# Designing a nanobody against a Colwellia DUF2384 protein

The binder covers a patch of helices and loops on a DUF2384 domain-containing protein from Colwellia. This target surface offers the aromatic side chains F18, F19, W29 and H32, the basic R28 and R35, and a C-terminal stretch with the acidic D63 among the hydrophobic L58, L62, M66, F67 and V68. Nothing here is measured: structures and binding effects alike are computed predictions.

Target sequence: MKNDTERLAAITKAAQAFFVNDNKAAKRWLNHPVRGLDNKRPIDMINTDENASIVLNLIGCLDHGMFV

Starting nanobody: QVQLQESGGGLVQPGGSLRLSCAASGFTDDILAMGWFRQAPGKEREFVAASLWSGGRTNYADSVKGRFTISTDNAKNTVYLQMNSLNSGDTAVYYCAAATLRSTITRRPSEYDYWGQGTQVTVSS

In silico complex, binder last:
């Protein structure tokens, strides 16, 4: 991922897939503080590849419901 | 701001079925998932099942998989737990819980922000 637009697009696509293409639910999630992101909003985590990867990994964890 | 009320508990014979309901009231816009937990005397509260409030995804404890089904009816602000093939190990107080959009783990009780008072399920021989 190379810029904020591409990182946002990737995170948005992953969130939409998690919510089974419920775009309204995905948007709400992207804009709310999340405990697993140290109370940051996913939308505020698009500024680096590292931050975007943290969000994408978190969505993967939600998808499985399996950690800890 | 969210109130949860369970119903449908009771006494049932082994092999029987019960359907639990949990009515949510108040402000439900920020709910991510609804879950069911249970606690038997002398044991820790354990995860039973969870469902995304928006639908499409569910998760079950291994001990209930194939026997229990969680479902939601958003029009009625209600989540259900259909419990089939009940055995004595299912005897417990069953709690409904709601996790908000800040949550990341649907199996952990600490990730749920609102809790009901519980409904007793007793499976007797």
């Amino acid at each position: 991922m190379k810029n904020d637009t591409e990182r946002l697009a990737a995170i948005t696509k992953a969130a939409q897939a998690f919510f089974v293409n419920d775009n309204k639910a995905a948007k709400r999630w992207l804009n709310h503080p999340v405990r697993g992101l140290d109370n940051k909003r996913p939308i505020d985590m698009i500024n680096t590849d590292e931050n975007a990867s943290i969000v994408l990994n978190l969505i993967g964890c939600l998808d499985h419901g399996m950690f800890v | 701001q969210v109130q949860l009320q369970e119903s449908g508990g009771g006494l049932v014979q082994p092999g029987g079925s019960l359907r639990l309901s949990c009515a949510a009231s108040g402000f439900t816009d920020d709910i991510l998932a609804m879950g069911w937990f249970r606690q038997a005397p002398g044991k820790e509260r354990e995860f039973v099942a969870a469902s995304l409030w928006s639908g499409g995804r569910t998760n079950y404890a291994d001990s209930v998989k194939g026997r229990f089904t969680i479902s939601t009816d958003n029009a009625k602000n209600t989540v259900y737990l259909q419990m089939n093939s009940l055995n004595s190990g299912d005897t417990a107080v069953y709690y409904c819980a709601a996790a908000t959009l800040r949550s990341t783990i649907t199996r952990r009780p600490s990730e749920y922000d609102y809790w009901g008072q519980g409904t007793q399920v007793t499976v007797s021989s």

Numbering runs sequentially along each chain, without an antibody scheme. At the start, the binder's CDR1 lies by target F19, R28 and H32, its CDR2 by F18 and D63, and its CDR3 by W29, R35 and L58. Each trial mutates the template, meaning the best binder so far, and is compared with it.

## The aromatic patch and its rim

Trial 1. What does L101->F do in CDR3?

Result: The variant is a much poorer predicted binder and is set aside. Binder L101 rests against target R28, W29 and H32. A phenyl ring could in principle suit such neighbors, but this variant cannot be placed reliably, so contacts offer no explanation.

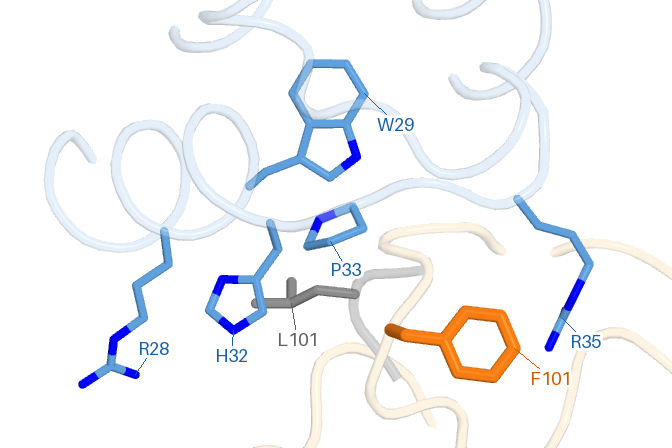
L101->F, laid onto the template's pose near target R28, W29 and H32, with the old side chain gray, the new one orange and target residues blue. Throughout, dashed lines are the polar contacts of just the one model drawn; only those that persist from model to model count as bonds in the text.

Trial 2. How does G55->T in CDR2 fare?

Result: Predicted affinity is essentially unchanged, and the template stays. Threonine settles against target V20, which glycine only grazes. Binder D30 gains a salt bridge to target R28, but binder R57 loses its hold on target F18, so gains and losses may cancel.

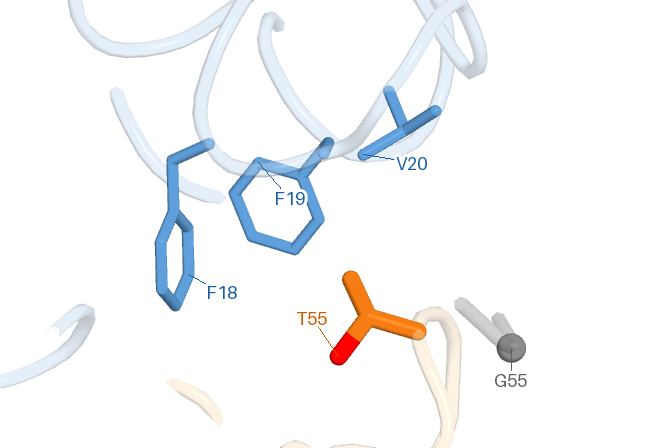
G55->T beside target F18, F19 and V20.

## CDR3 between the C-terminal stretch and target R35

Trial 3. What follows from I105->V in CDR3?

Result: The calculation has no real preference, so the template is kept. Isoleucine makes no consistent contact, and the shorter valine only brushes target M66 and V68. Exchanging one branched hydrocarbon for another seems to matter little here.

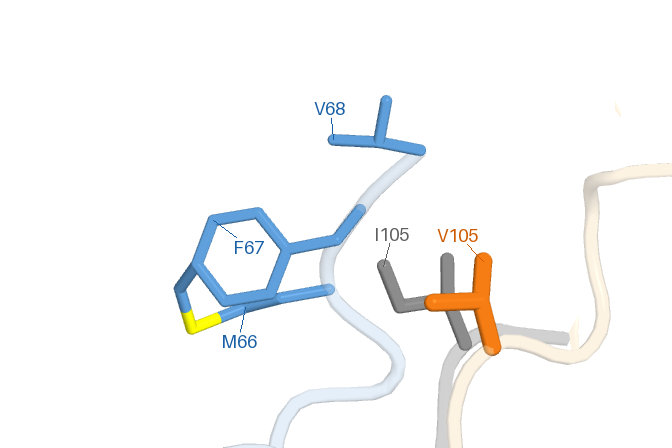
I105->V near target M66, F67 and V68.

Trial 4. And what of I105->T at the same position?

Result: This mutation is predicted to strengthen binding and joins the template. Threonine just reaches target L62, while binder L52 gains contact with target M66 and binder D30 leaves target H32. Threonine resembles valine in shape, so its hydroxyl may be what helps, perhaps by influencing how the loop sits.

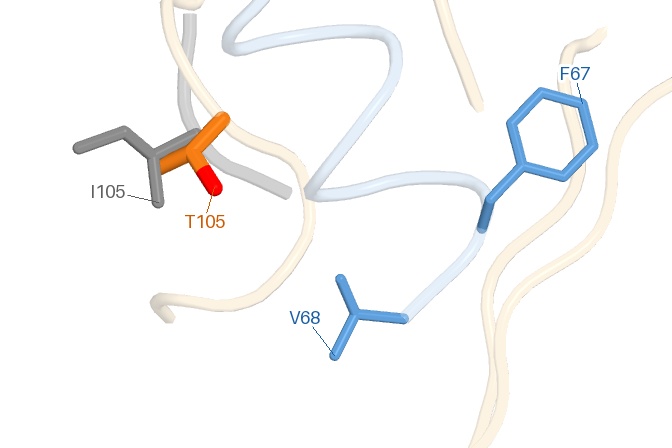
I105->T near target F67 and V68.

Trial 5. What is the effect of D113->N in CDR3?

Result: Predicted affinity falls, and D113 is retained. The aspartate forms a salt bridge with target R35, whereas asparagine, similar in size but neutral, makes no lasting contact. The charge probably matters, though CDR2 also loses hydrogen bonds to the backbone of target A17 and G65.

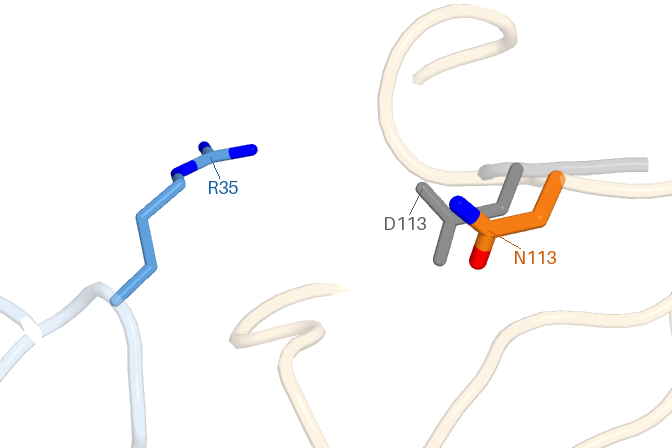
D113->N beside target R35.

Trial 6. How does R107->S in CDR3 compare?

Result: The variant is expected to be a stronger binder and becomes the template. Arginine skims target G65 and V68, while serine stays clear. In CDR2, R57 now hydrogen-bonds to the backbone of target M66, and T58 pairs backbones with target F67. Removing a long, charged side chain may let the target's tail settle against CDR2.

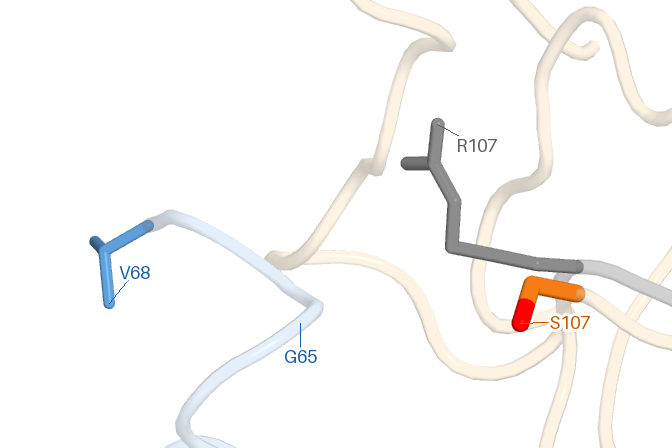
R107->S near target G65 and V68.

Trial 7. What happens with R102->L in CDR3?

Result: It is strongly disfavored by the calculation and is dropped. Binder R102 lies along target R35, and their backbones hydrogen-bond despite the like charges. Leucine instead meets target F19, W29 and M66 in a shifted pose, and the new CDR2 bonds to the tail disappear. Arginine seems to help hold the loop in register.

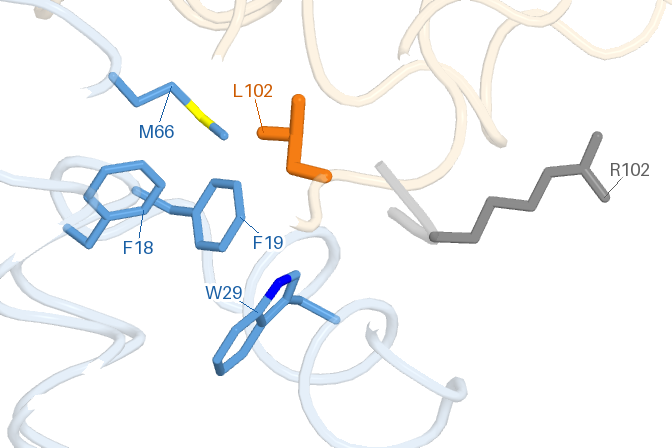
R102->L with target F18, F19, W29 and M66, the old binder laid onto the new pose.

## CDR2 and the neighboring loops

Trial 8. What comes of A50->P + S51->D + G56->S in CDR2?

Result: Predicted affinity drops sharply, leaving the template as it is. Binder A50 and S51 lightly touch target M66, and G56 sits near target V20, F67 and V68. No dependable pose emerges for the variant. Proline, a new charge or the loss of glycine could each disturb the loop, but their effects cannot be separated.

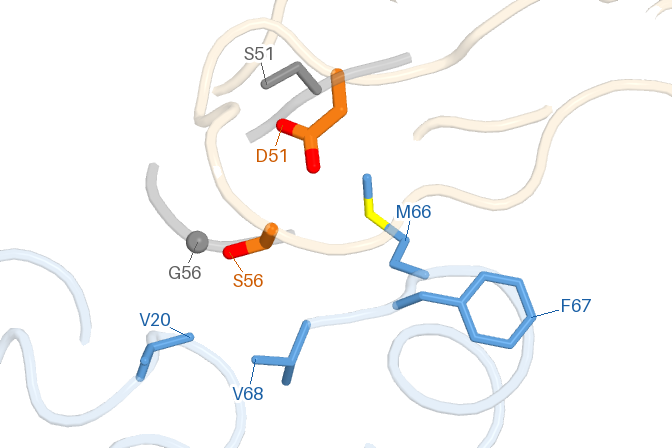
G56->S and S51->D, laid onto the template's pose near target V20, M66, F67 and V68.

Trial 9. Where does R102->K in CDR3 leave the design?

Result: Predicted binding is about the same, and arginine stays. Lysine preserves the backbone pairing and side-chain contact with target R35 and also leans on target H32. Set beside the leucine result, this suggests that the position suits a long, flexible, basic side chain.

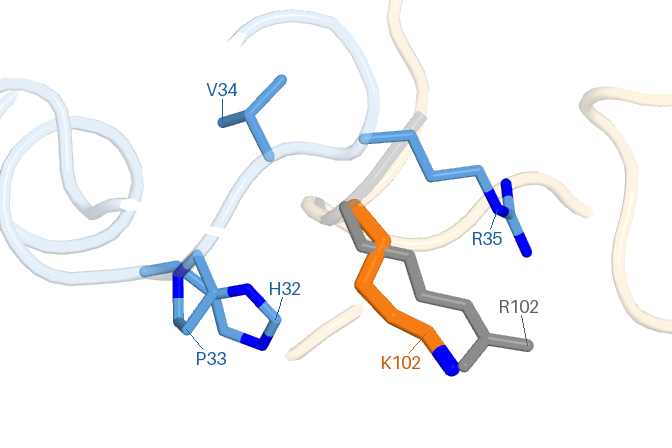
R102->K beside target H32, P33, V34 and R35.

Trial 10. What do L32->H + A50->Y + R102->H, one in each CDR, do together?

Result: The combination is expected to be a far weaker binder and is discarded. In the template, binder L32 contacts target F19, A50 grazes target M66, and R102 follows target R35. With rings at all three positions, the binding mode is uncertain, and no single mutation can be blamed.

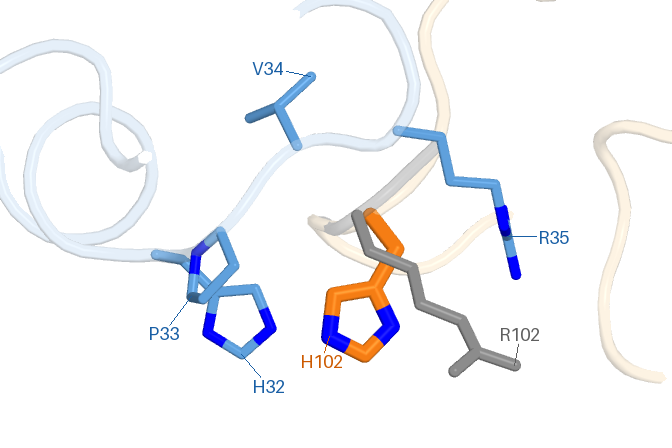
R102->H with target H32, P33, V34 and R35.

Trial 11. How does the design respond to D29->L in CDR1 + L52->K in CDR2 + S110->L in CDR3?

Result: The set is predicted to weaken binding greatly and is not kept. Positions 29 and 110 remain marginal to target R28 and R35, respectively. Binder L52 contacts target F18 and M66; lysine instead bonds to the F18 backbone and forms a salt bridge with target D63. Binder R57 loses target A17 and F18, so the lysine may be competing for its site.

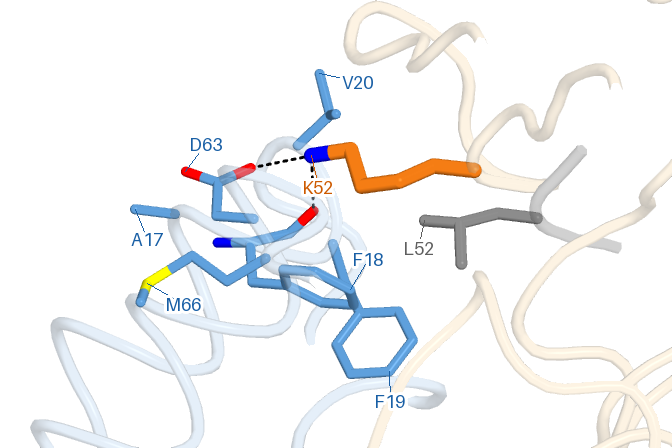
L52->K among target A17, F18, F19, V20, D63 and M66.

Trial 12. What about G56->L + N59->D in CDR2 + L101->A in CDR3?

Result: This is a far poorer predicted binder, so the template stands. Binder G56 lies near target V20, N59 against target G65 and M66, and L101 on the aromatic patch. Alanine offers that patch much less surface, but with three mutations and no trustworthy pose, the cause stays open.

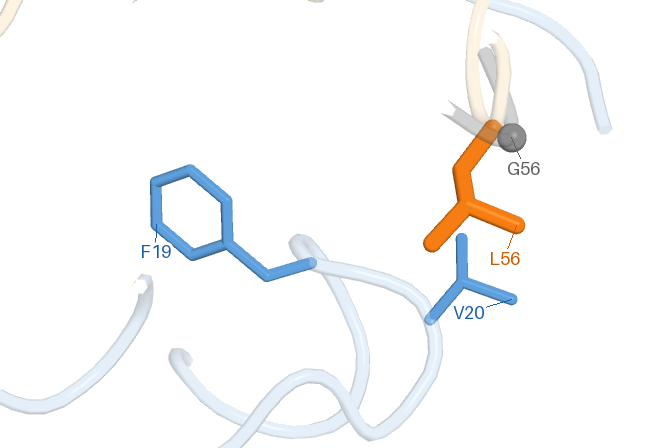
G56->L, laid onto the template's pose near target F19 and V20.

## Hydrophobic contacts across the interface

Trial 13. What is the outcome of W53->Y in CDR2 + T104->L + T105->G in CDR3?

Result: The calculation disfavors the trio, and none is carried forward. Neither ring at position 53 engages the target, and position 105 stays peripheral. Binder T104 hydrogen-bonds to the backbone of target G36 and contacts target L58. Leucine touches G36 and target L62 but has no hydroxyl for that bond, which may contribute to the decline.

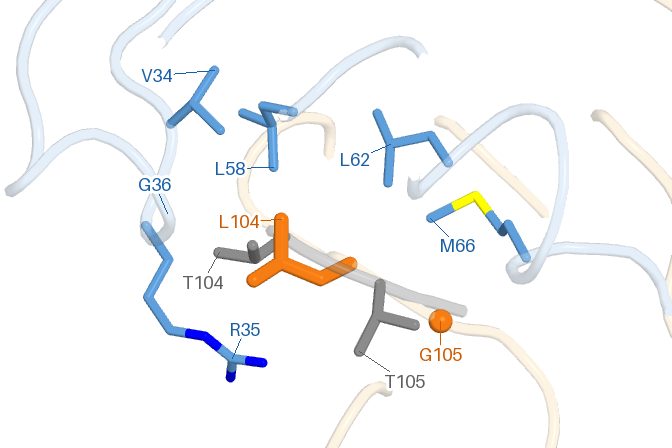
T104->L and T105->G near target R35, G36, L58, L62 and M66.

Trial 14. How do N59->L in CDR2 + L101->F + T105->S in CDR3 fare?

Result: Predicted affinity rises, and all three enter the template. Binder L59 keeps asparagine's contacts with target G65 and M66, with a greasier side chain suited to methionine. S105, like threonine, just touches target L62. F101 retains target R28, W29 and H32 and adds F19. No mutation earns the credit alone, and since L101->F by itself is strongly disfavored in the starting design, its effect appears to depend on context.

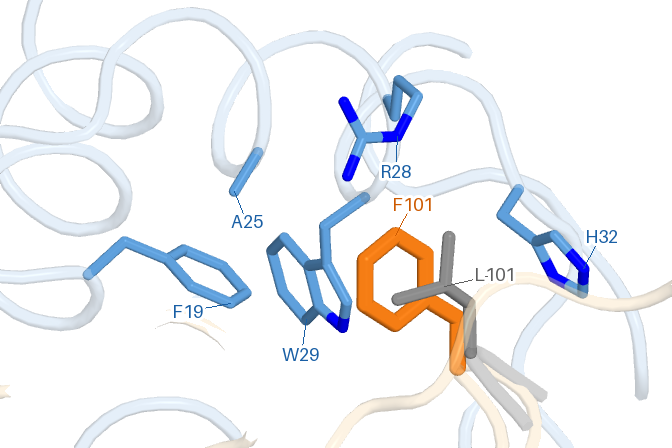
L101->F among target F19, A25, R28, W29 and H32.

Trial 15. What follows from T58->Y in CDR2 + F101->W + T106->V in CDR3?

Result: The variant is expected to bind much more weakly and is set aside. Binder Y58 keeps the backbone pairing with target F67, W101 adds target A25 to phenylalanine's contacts, and V106 presses more closely on target M66. Binder L32 loses target F18 and R57 loses target V20, but the contacts hardly explain so large a fall.

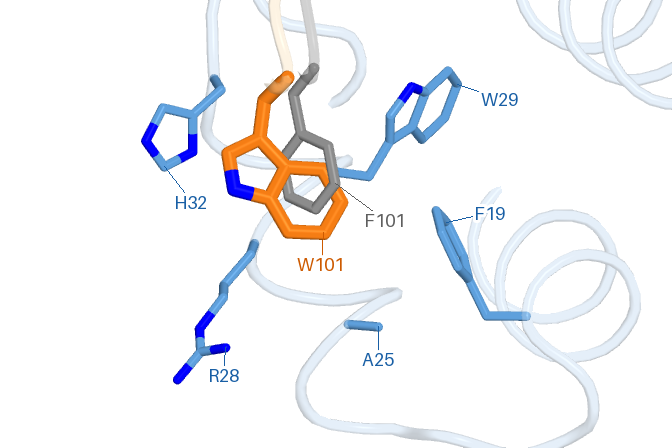
F101->W among target F19, A25, R28, W29 and H32.

## Around target R35 and D63

Trial 16. What do L59->V in CDR2 + R102->G + T104->W in CDR3 bring?

Result: Predicted affinity falls steeply, and the template holds. Binder V59 trades target G65 and M66 for F67. G102 loses the backbone pairing with target R35, and W104 keeps target G36 and L58 but gives up R35. A looser grip on that loop is plausible as a cause, though no mutation is isolated.

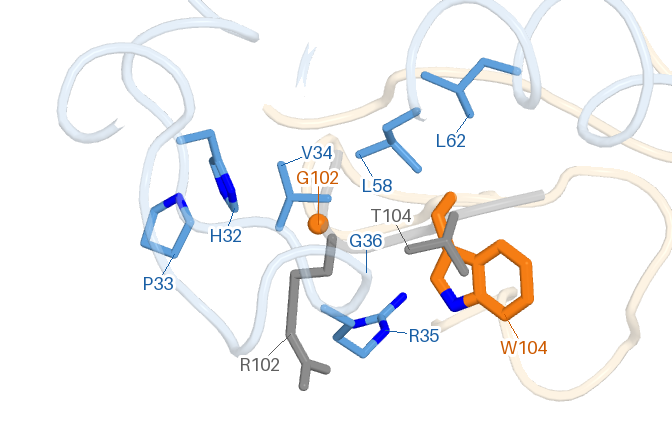
T104->W and R102->G near target H32, R35, G36, L58 and L62.

Trial 17. How does R57->N in CDR2 + R102->M + S103->T in CDR3 compare?

Result: This set is heavily disfavored by the calculation and is dropped. Binder R57 bonds to the backbone of target A17 and F18 and pairs with target D63, while R102 and, loosely, S103 adjoin target R35. The variant has no reliable pose. Removing both arginines may cost support on both sides of the site.

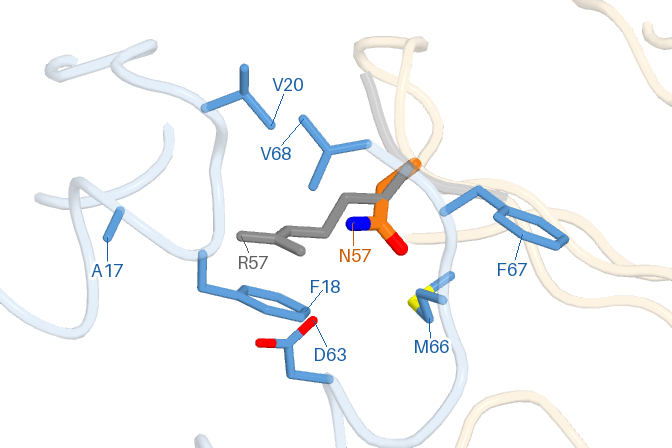
R57->N, laid onto the template's pose near target A17, F18, V20, D63 and M66.

Trial 18. What does R57->Y in CDR2 do alone?

Result: It is predicted to weaken binding severely, so arginine remains. Tyrosine contacts target D63 and H64 and bonds to the backbone of H64 and G65. It gives up the salt bridge and the bonds to target A17 and F18, and binder T58 loses its pairing with target F67. Arginine's charge and reach seem to tie the helix end to the C-terminal stretch.

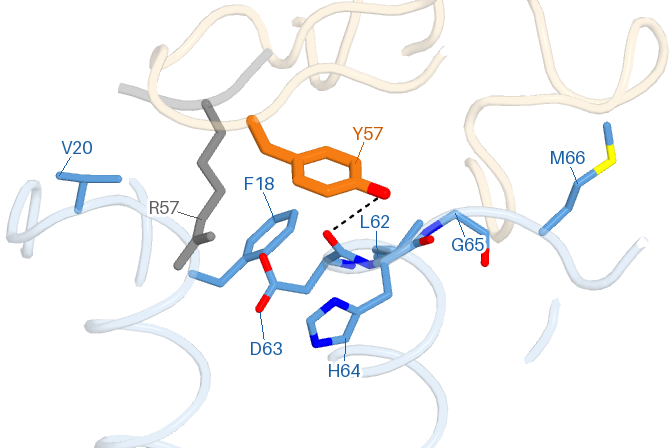
R57->Y near target F18, D63, H64, G65 and M66.

Trial 19. What is the effect of S103->N in CDR3?

Result: The variant is a poorer predicted binder, and serine stays. Serine only brushes target V34, R35 and L62. Asparagine hydrogen-bonds to R35, but binder E111 loses its salt bridge to that residue and T104 loses contact with target G36. The new bond may displace more valuable interactions.

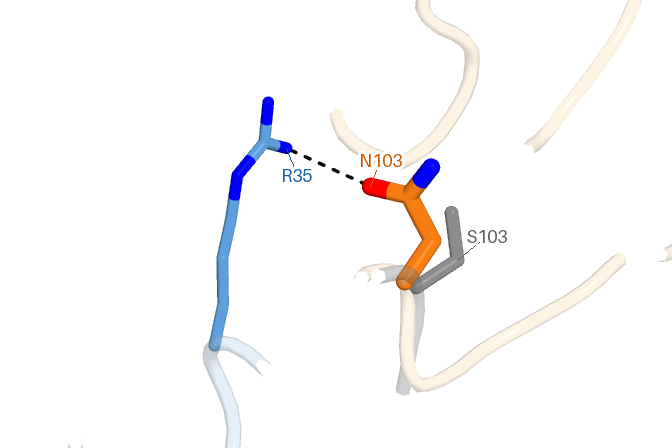
S103->N beside target R35.

## What this target wants

The best design overall comes from trial 14. It carries N59->L, L101->F, I105->S and R107->S relative to the start, and is a far better predicted binder with a confidently modelled interface.

Final nanobody: QVQLQESGGGLVQPGGSLRLSCAASGFTDDILAMGWFRQAPGKEREFVAASLWSGGRTLYADSVKGRFTISTDNAKNTVYLQMNSLNSGDTAVYYCAAATFRSTSTSRPSEYDYWGQGTQVTVSS

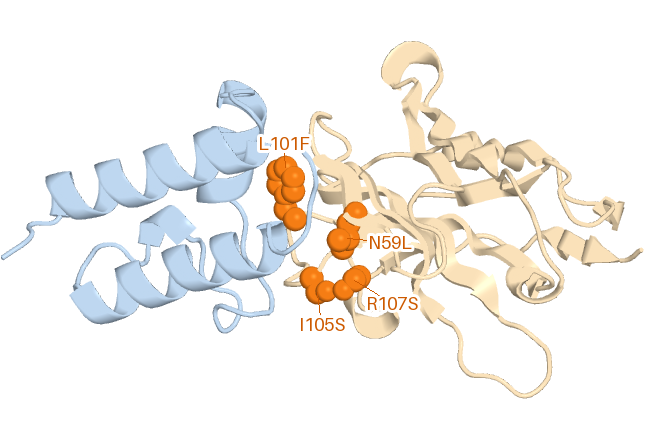
The whole final complex, with the target pale blue, the binder pale orange and side chains that differ from the start as orange spheres.

In CDR2, the predictions favor arginine at position 57, bonded to the backbone of target A17 and F18 and paired with target D63. Around it, binder L32, L52 and L59 provide hydrophobic cover for target F18, F19 and M66, while binder T58 pairs backbones with target F67.

At target R35, they favor a long basic residue at binder position 102, a small serine at 103, threonine at 104 and the acids E111 and D113, with the most direct evidence for positions 102, 103 and 113. The aromatic patch takes a hydrophobic residue at binder position 101, with phenylalanine favored only in the company of other mutations. Small polar side chains suit the peripheral positions 105 and 107.

The predictions argue against tyrosine at binder position 57, leucine at 102, asparagine at 103 and a neutral amide at 113. They also caution against adding a contact at the expense of those already holding target F18, R35 and the C-terminal stretch.